The starting design is a 70-residue minibinder with three helices, and it lays the second and third against the ribosomal silencing factor RsfS. Nothing here is measured: structures and outcomes alike are computed.

Target sequence: MNLTQQQRLVIDALEDVKAQDIKVFNTSHMTGLFDRVIIASGASNRQTRSLASSVANKAREHGLSIIAYEGEDSGEWVLVDLGDIVVHCMQPAIRQYYNLEEIWGGKPVRVKLLPQSTQPSLPSYSEDFNDGDFGDE

Starting design: QEEWDAFLAELKEEVAKADRSEARALVIRFLAEARENRPPPSEDEEEARRTFNRQFRELLEIYRENRRRQ

In silico complex, binder last:
Amino acid sequence: MNLTQQQRLVIDALEDVKAQDIKVFNTSHMTGLFDRVIIASGASNRQTRSLASSVANKAREHGLSIIAYEGEDSGEWVLVDLGDIVVHCMQPAIRQYYNLEEIWGGKPVRVKLLPQSTQPSLPSYSEDFNDGDFGDE
Amino acid sequence: QEEWDAFLAELKEEVAKADRSEARALVIRFLAEARENRPPPSEDEEEARRTFNRQFRELLEIYRENRRRQ
């Protein structure tokens, strides 16, 4: 599985759990340690852990090894090392605190995200123009 | 504090002579330990963040210099 395929797989896994603010950085020219760093956010510790778990599960389904898996206990920042790609799943406040994106010094790689990852696909308010639903209170 | 400084000094020495696989593991360990050693809220968080960023960049630079010598 080449790097482009691995990157898509990670993004799909993150979008399956509705990750926020997915950013991809090309790091091969800066450090040589990783070819890509992917950073994404969950709204809660539980969602953040689920993002990392989704990445790890999908990677294993495609024959990739999980080289490191760190931070699941807290869920504020869970790291998944796939070898050429490292994925950081972070709550927004933790992401802002560490500011890893600045370290990579760069402009994120342009990545096509599925439209659903930007939608409030929350059917929670598919009935929001139905004002009578809540009138019985 | 002294334990963190000692850890970081050892890590830098190891990164300076590591191959790619070893250096990756050392950087991942740095990130994991930095997460576990996040200062309490009553401390200067901005100073702690700047210190973290400086230390991380130093590790990356040490590996880059290691590569140049090879």
């Amino acid at each position: 599985m080449n790097l482009t395929q691995q990157q898509r797989l990670v993004i799909d896994a993150l979008e399956d759990v509705k990750a926020q603010d997915i950013k991809v950085f090309n790091t091969s020219h800066m450090t040589g340690l990783f070819d890509r760093v992917i950073i994404a956010s969950g709204a809660s510790n539980r969602q953040t852990r689920s993002l990392a778990s989704s990445v790890a599960n999908k990677a294993r389904e495609h024959g990739l090894s999980i080289i490191a898996y760190e931070g699941e206990d807290s869920g504020e920042w869970v790291l998944v090392d796939l070898g050429d790609i490292v994925v950081h799943c972070m709550q927004p406040a933790i992401r802002q605190y560490y500011n890893l994106e600045e370290i990579w010094g760069g402009k994120p790689v342009r990545v096509k995200l599925l439209p659903q990852s930007t939608q409030p696909s929350l059917p929670s308010y598919s009935e929001d123009f139905n004002d009578g639903d809540f009138g019985d209170e | 504090q002294e334990e963190w400084d000692a850890f970081l000094a050892e890590l830098k020495e190891e990164v300076a002579k590591a191959d790619r696989s070893e250096a990756r593991a050392l950087v991942i360990r740095f990130l994991a330990e930095a997460r576990e050693n996040r200062p309490p809220p009553s401390e200067d968080e901005e100073e702690a963040r700047r210190t973290f960023n400086r230390q991380f960049r130093e590790l990356l630079e040490i590996y880059r210099e290691n590569r140049r010598r090879q």

Binder helix 2 runs from the target's L33 loop and the acidic D81 and D84 across to the strand residues W77 and L79. Helix 3 covers the target's largely helical stretch from Y97 to W104. Each mutant is made from, and compared with, the best design so far, called the parent.

The first mutant is F56Y, in helix 3, where phenylalanine lies against target L100, I103 and W104. The predicted binding outlook is neutral, and the parent stays. Tyrosine touches the same residues, so its hydroxyl seems to add nothing.

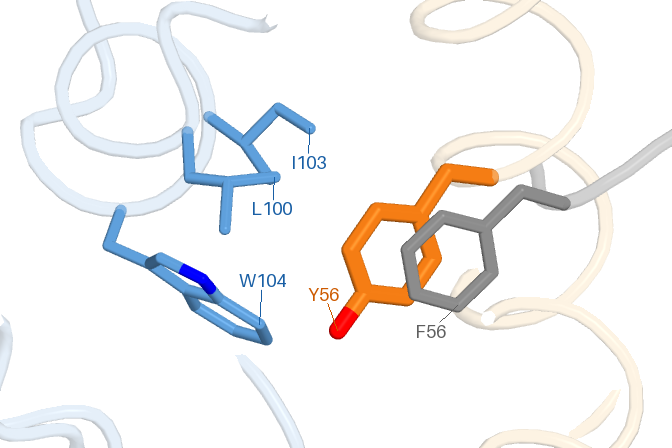
F56Y beside target L100, I103 and W104, with the old side chain gray, the new one orange and the target blue. Here and below, any dashes link polar atoms that lie close in one sampled model; the text goes by what most predictions agree on, which may be fewer bonds.

R64E reverses a helix 3 charge that only grazes target M30. It seems binding-neutral in the model and is not kept. Glutamate hydrogen-bonds to target T31 and the G32 backbone, but binder V27 loses target L33, perhaps cancelling the gain.

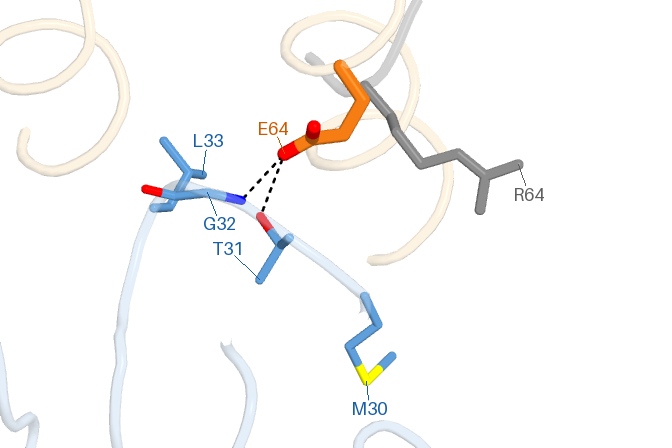
R64E beside target M30, T31 and G32.

L60Q puts an amide in place of the helix 3 leucine resting on target W104. It would seem to leave predicted affinity lower, and leucine stays. The mutant cannot be placed reliably on the target, possibly because a polar group is a poor partner for the tryptophan ring.

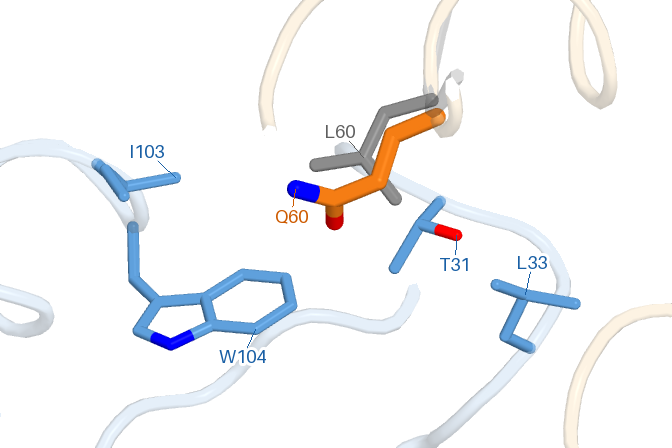
L60Q beside target T31, I103 and W104.

L60A trims the same leucine, next to target W104, to a methyl group. Judged against the parent, the effect is a large reduction in computed binding. Again no dependable pose emerges. Together, the two mutants suggest that this site needs both bulk and hydrophobicity.

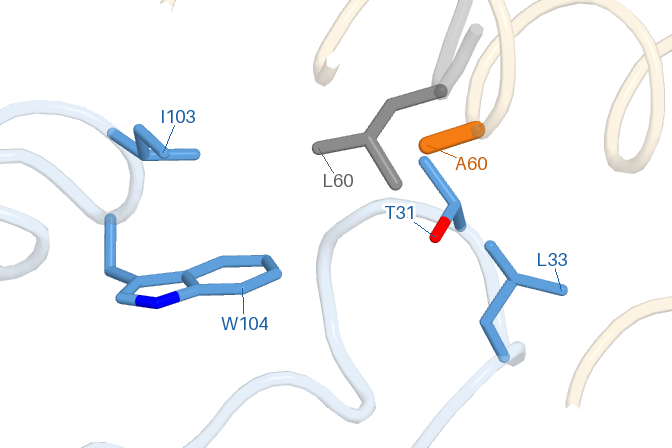
L60A beside target T31, I103 and W104.

R35L replaces the helix 2 arginine that leans on target W77. Carrying it, the binder is expected to attach about as firmly, so the parent stands. Leucine touches target E70 and W77, while binder V27 gains target F34 and binder L31 gains target L79. The added contacts bring no evident benefit.

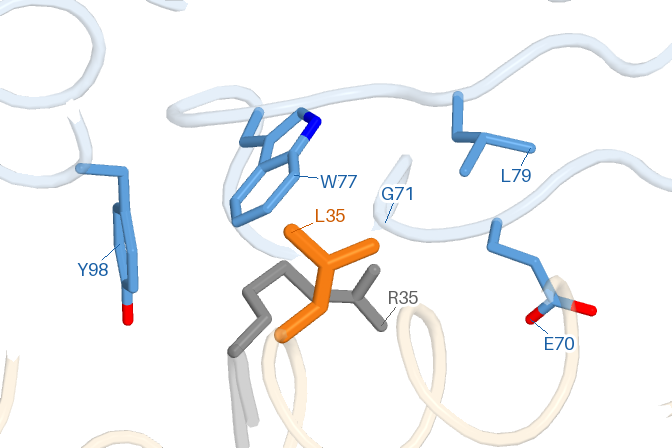
R35L beside target E70, W77 and L79.

Y63L removes an aromatic ring that sits against target L33, late in helix 3. The binder is now predicted to bind far less readily, and tyrosine stays. With no trustworthy pose the reason is uncertain, but leucine may be too short to cover that loop.

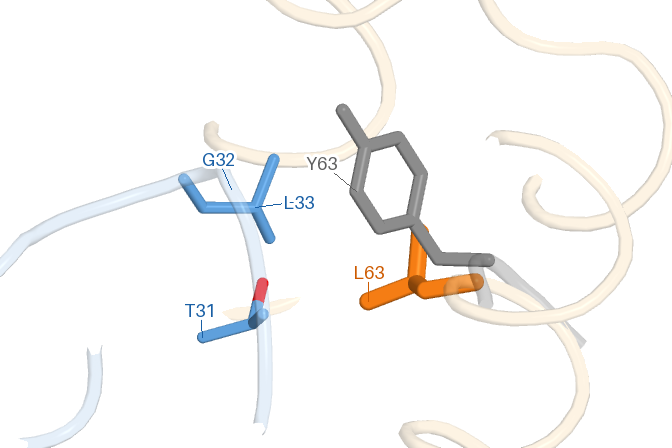
Y63L beside target T31, G32 and L33.

R24Q/R49A alters both contacting helices. Binder R24 forms a salt bridge with target D81, hydrogen-bonds to the L33 and G83 backbone and touches F34; binder R49 lies on target Y97. The computed binding outlook is strongly negative, and the pair is dropped. The mutant finds no reliable placement. Losing the salt bridge is a plausible cause, but the two replacements cannot be separated.

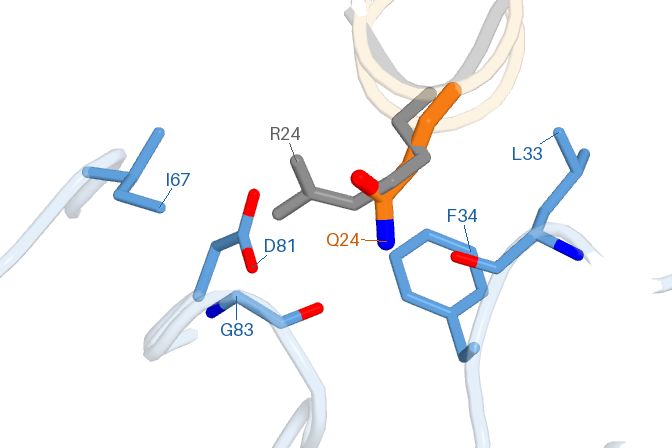
R24Q, overlaid on the parent's pose, beside target L33, F34, D81 and G83.

A23Y/Y63K changes two neighbours of target L33: a helix 2 alanine that just brushes it and the helix 3 tyrosine that rests on it. In the model the pair seems to hurt binding badly, and neither is kept. The pose is uncertain. The result echoes Y63L, although crowding by the new binder Y23 could also contribute.

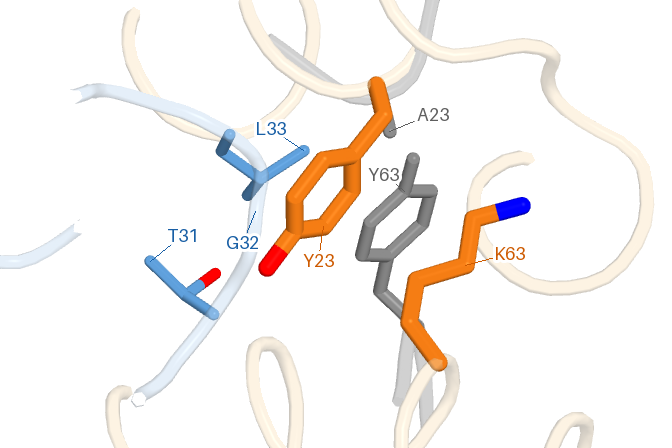
A23Y/Y63K, overlaid on the parent's pose, beside target T31, G32 and L33.

N53H replaces a helix 3 asparagine whose only partner is target I103. It would seem to leave predicted affinity much higher, and this mutant becomes the parent. Histidine hydrogen-bonds to the backbone of target Y98 and N99 and fits against N99, E102 and I103. Its ring probably brings polar atoms within reach of backbone groups that asparagine misses, while covering more surface.

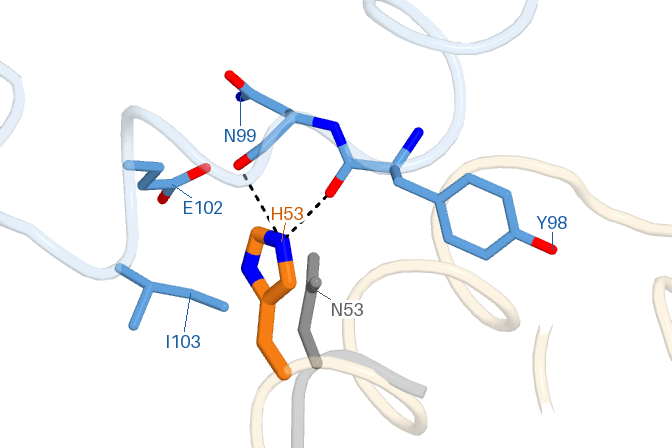
N53H beside target Y98, N99, E102 and I103.

R35I returns to the arginine on target W77, this time with a beta-branched side chain. Against the new parent, the computed effect on binding is an improvement, and it is carried forward. Isoleucine spans target W77 and L79. Binder L31 and A32 gain target L79 and E70 respectively, while binder R20, R38 and F56 each lose some packing. Direct contact with L79, which both arginine and leucine lack, may explain the gain, though leucine was tried in a different parent.

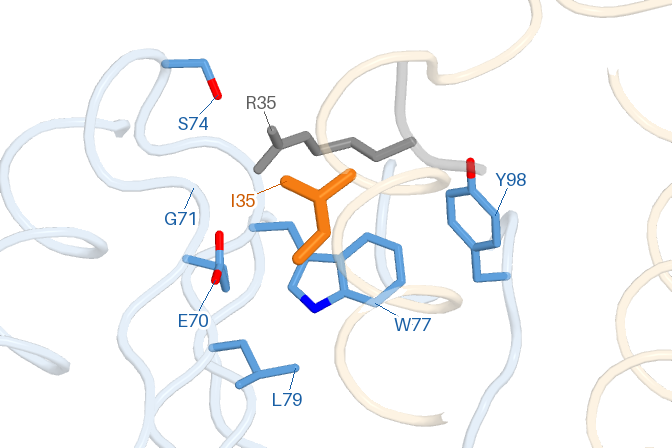
R35I beside target E70, W77 and L79.

E2A/I35M changes a helix 1 glutamate with no lasting target contact, along with the isoleucine on target W77 and L79. Carrying both, the binder is predicted to attach with roughly equal firmness, and the parent is retained. Methionine keeps both partners and adds target E70, consistent with either hydrophobic side chain serving if it bridges W77 and L79.

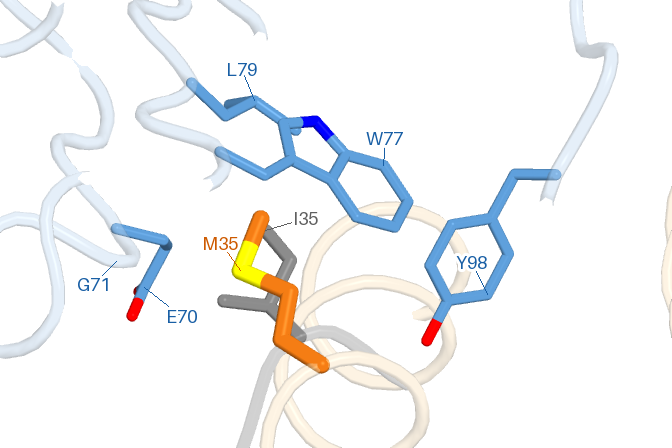
I35M beside target E70, W77 and L79.

H53F puts a nonpolar ring in place of the histidine bonded to the backbone of target Y98 and N99. As modelled, the binder now binds far less readily, so histidine stays. Phenylalanine still touches target Y98, N99, E102 and I103 but makes no hydrogen bonds. This points to those bonds, more than ring packing, as histidine's contribution.

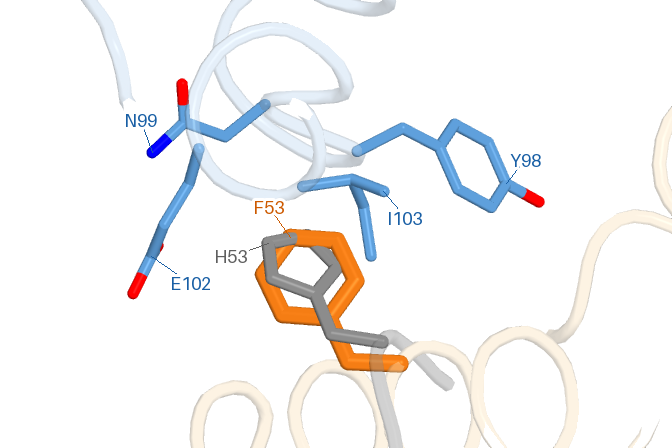
H53F beside target Y98, N99, E102 and I103.

R24H/E45P replaces the arginine that pairs with target D81 and bonds to the L33 and G83 backbone, plus a helix 3 glutamate lying on target Y97. The predicted binding outlook is positive, and both replacements enter the parent. Histidine keeps the bond to target L33, trades the salt bridge for a hydrogen bond to D81 and nestles against F34 and G83. Proline still meets target Y97 and may steady the start of its helix. Either replacement could be responsible.

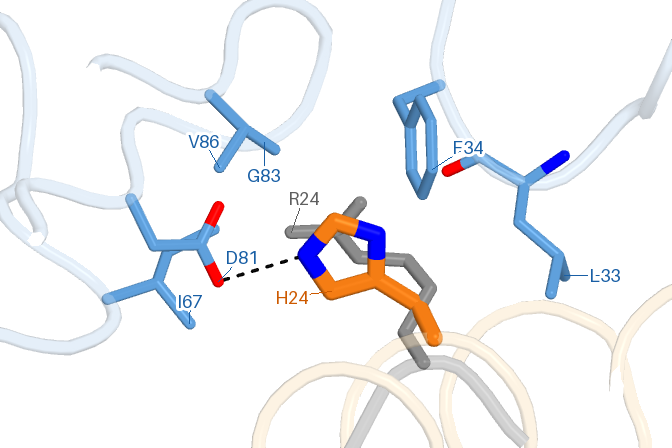
R24H beside target L33, F34, D81 and G83.

H24L swaps that histidine, hydrogen-bonded to target L33 and D81, for an aliphatic residue. Relative to the parent, computed binding is sharply reduced, and the mutant is set aside. The binder adopts a different pose, with the leucine against target I103. Polar contacts at this position probably help fix where helix 2 sits.

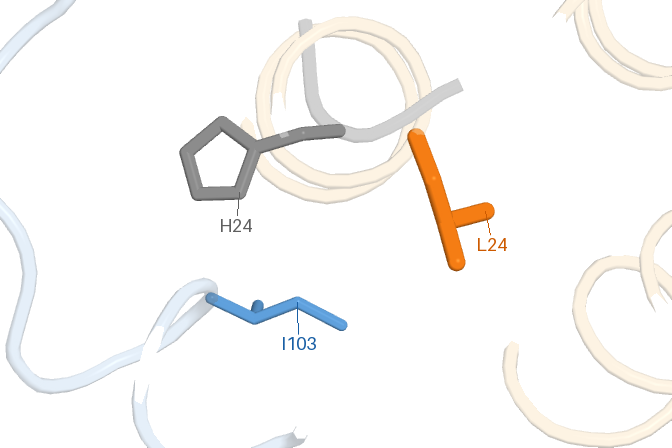
H24L beside target I103, with the parent overlaid on the mutant's pose.

A34V enlarges a helix 2 alanine that scarcely reaches target W77 and Y98. It seems neutral for predicted binding, and alanine stays. Valine makes fuller contact with both rings, and binder F52 picks up target L100. The contacts do not explain why this yields no gain.

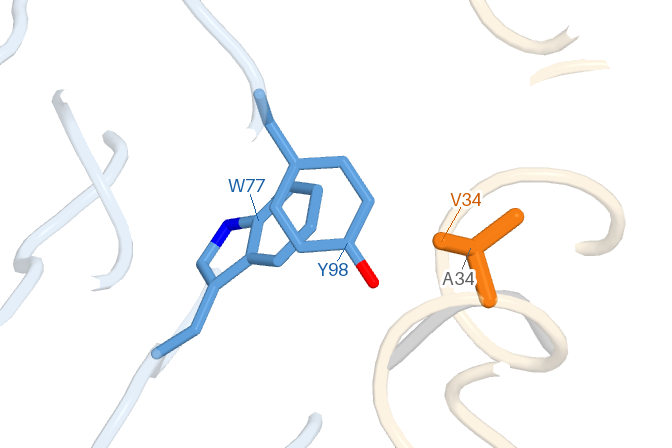
A34V beside target W77 and Y98.

R38I replaces the loop arginine that forms a salt bridge with target E76 and touches Y98. It would seem to leave modelled affinity about where it was, so the parent is unchanged. Isoleucine settles on target W77 and I94 instead, and that hydrophobic contact may make up for the lost charge pair.

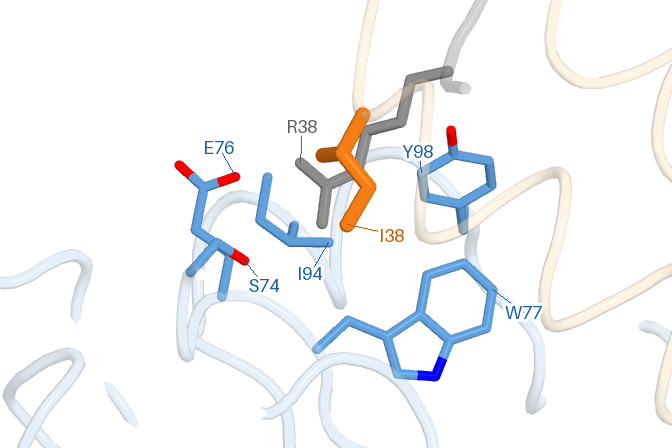
R38I beside target E76, W77, I94 and Y98.

F52E puts a carboxylate where a helix 3 phenylalanine meets target Y98. Judged against the parent, the effect is a large drop in predicted binding, and phenylalanine stays. No convincing pose is found, plausibly because burying a charge among aromatic and aliphatic side chains is costly.

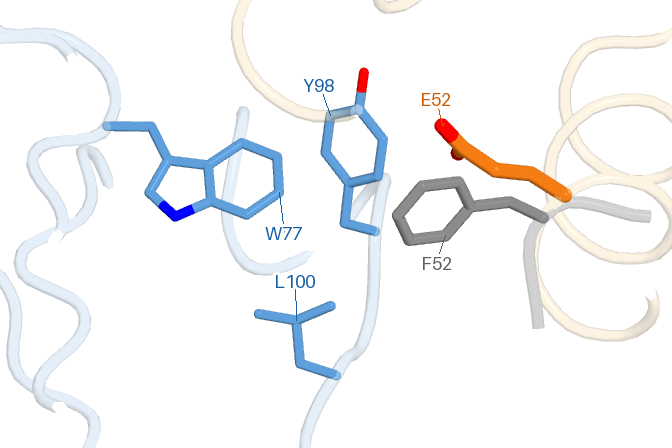
F52E, overlaid on the parent's pose, beside target W77, Y98 and L100.

The best design overall is R24H/R35I/E45P/N53H. It is predicted to bind far better than the starting design, and its interface is modelled with confidence.

Final design: QEEWDAFLAELKEEVAKADRSEAHALVIRFLAEAIENRPPPSEDPEEARRTFHRQFRELLEIYRENRRRQ

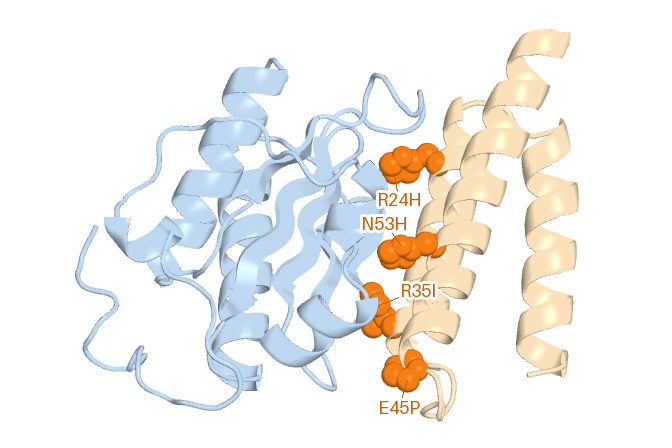
The final complex, with the target pale blue, the binder pale orange and the side chains of R24H/R35I/E45P/N53H as orange spheres.

Against RsfS, the predictions favor a hydrophobic face held in place by hydrogen bonds to the target's backbone. The clearest preference is for histidine at binder position 53, bonding to target Y98 and N99. Position 24 suits a side chain that can engage both target D81 and the L33 backbone: arginine serves, and histidine does better when accompanied by P45. Position 35 favors a hydrophobic residue spanning target W77 and L79, such as isoleucine or probably methionine.

The predictions also favor keeping binder F52 on target Y98, binder L60 on target W104 and binder Y63 on target L33. The replacements tried at binder positions 34, 38, 56 and 64 make little difference, even where they add contacts. The changes to avoid are a purely nonpolar side chain at 24 or 53, a negative charge at 52, a small or polar residue at 60, and loss of the tyrosine at 63.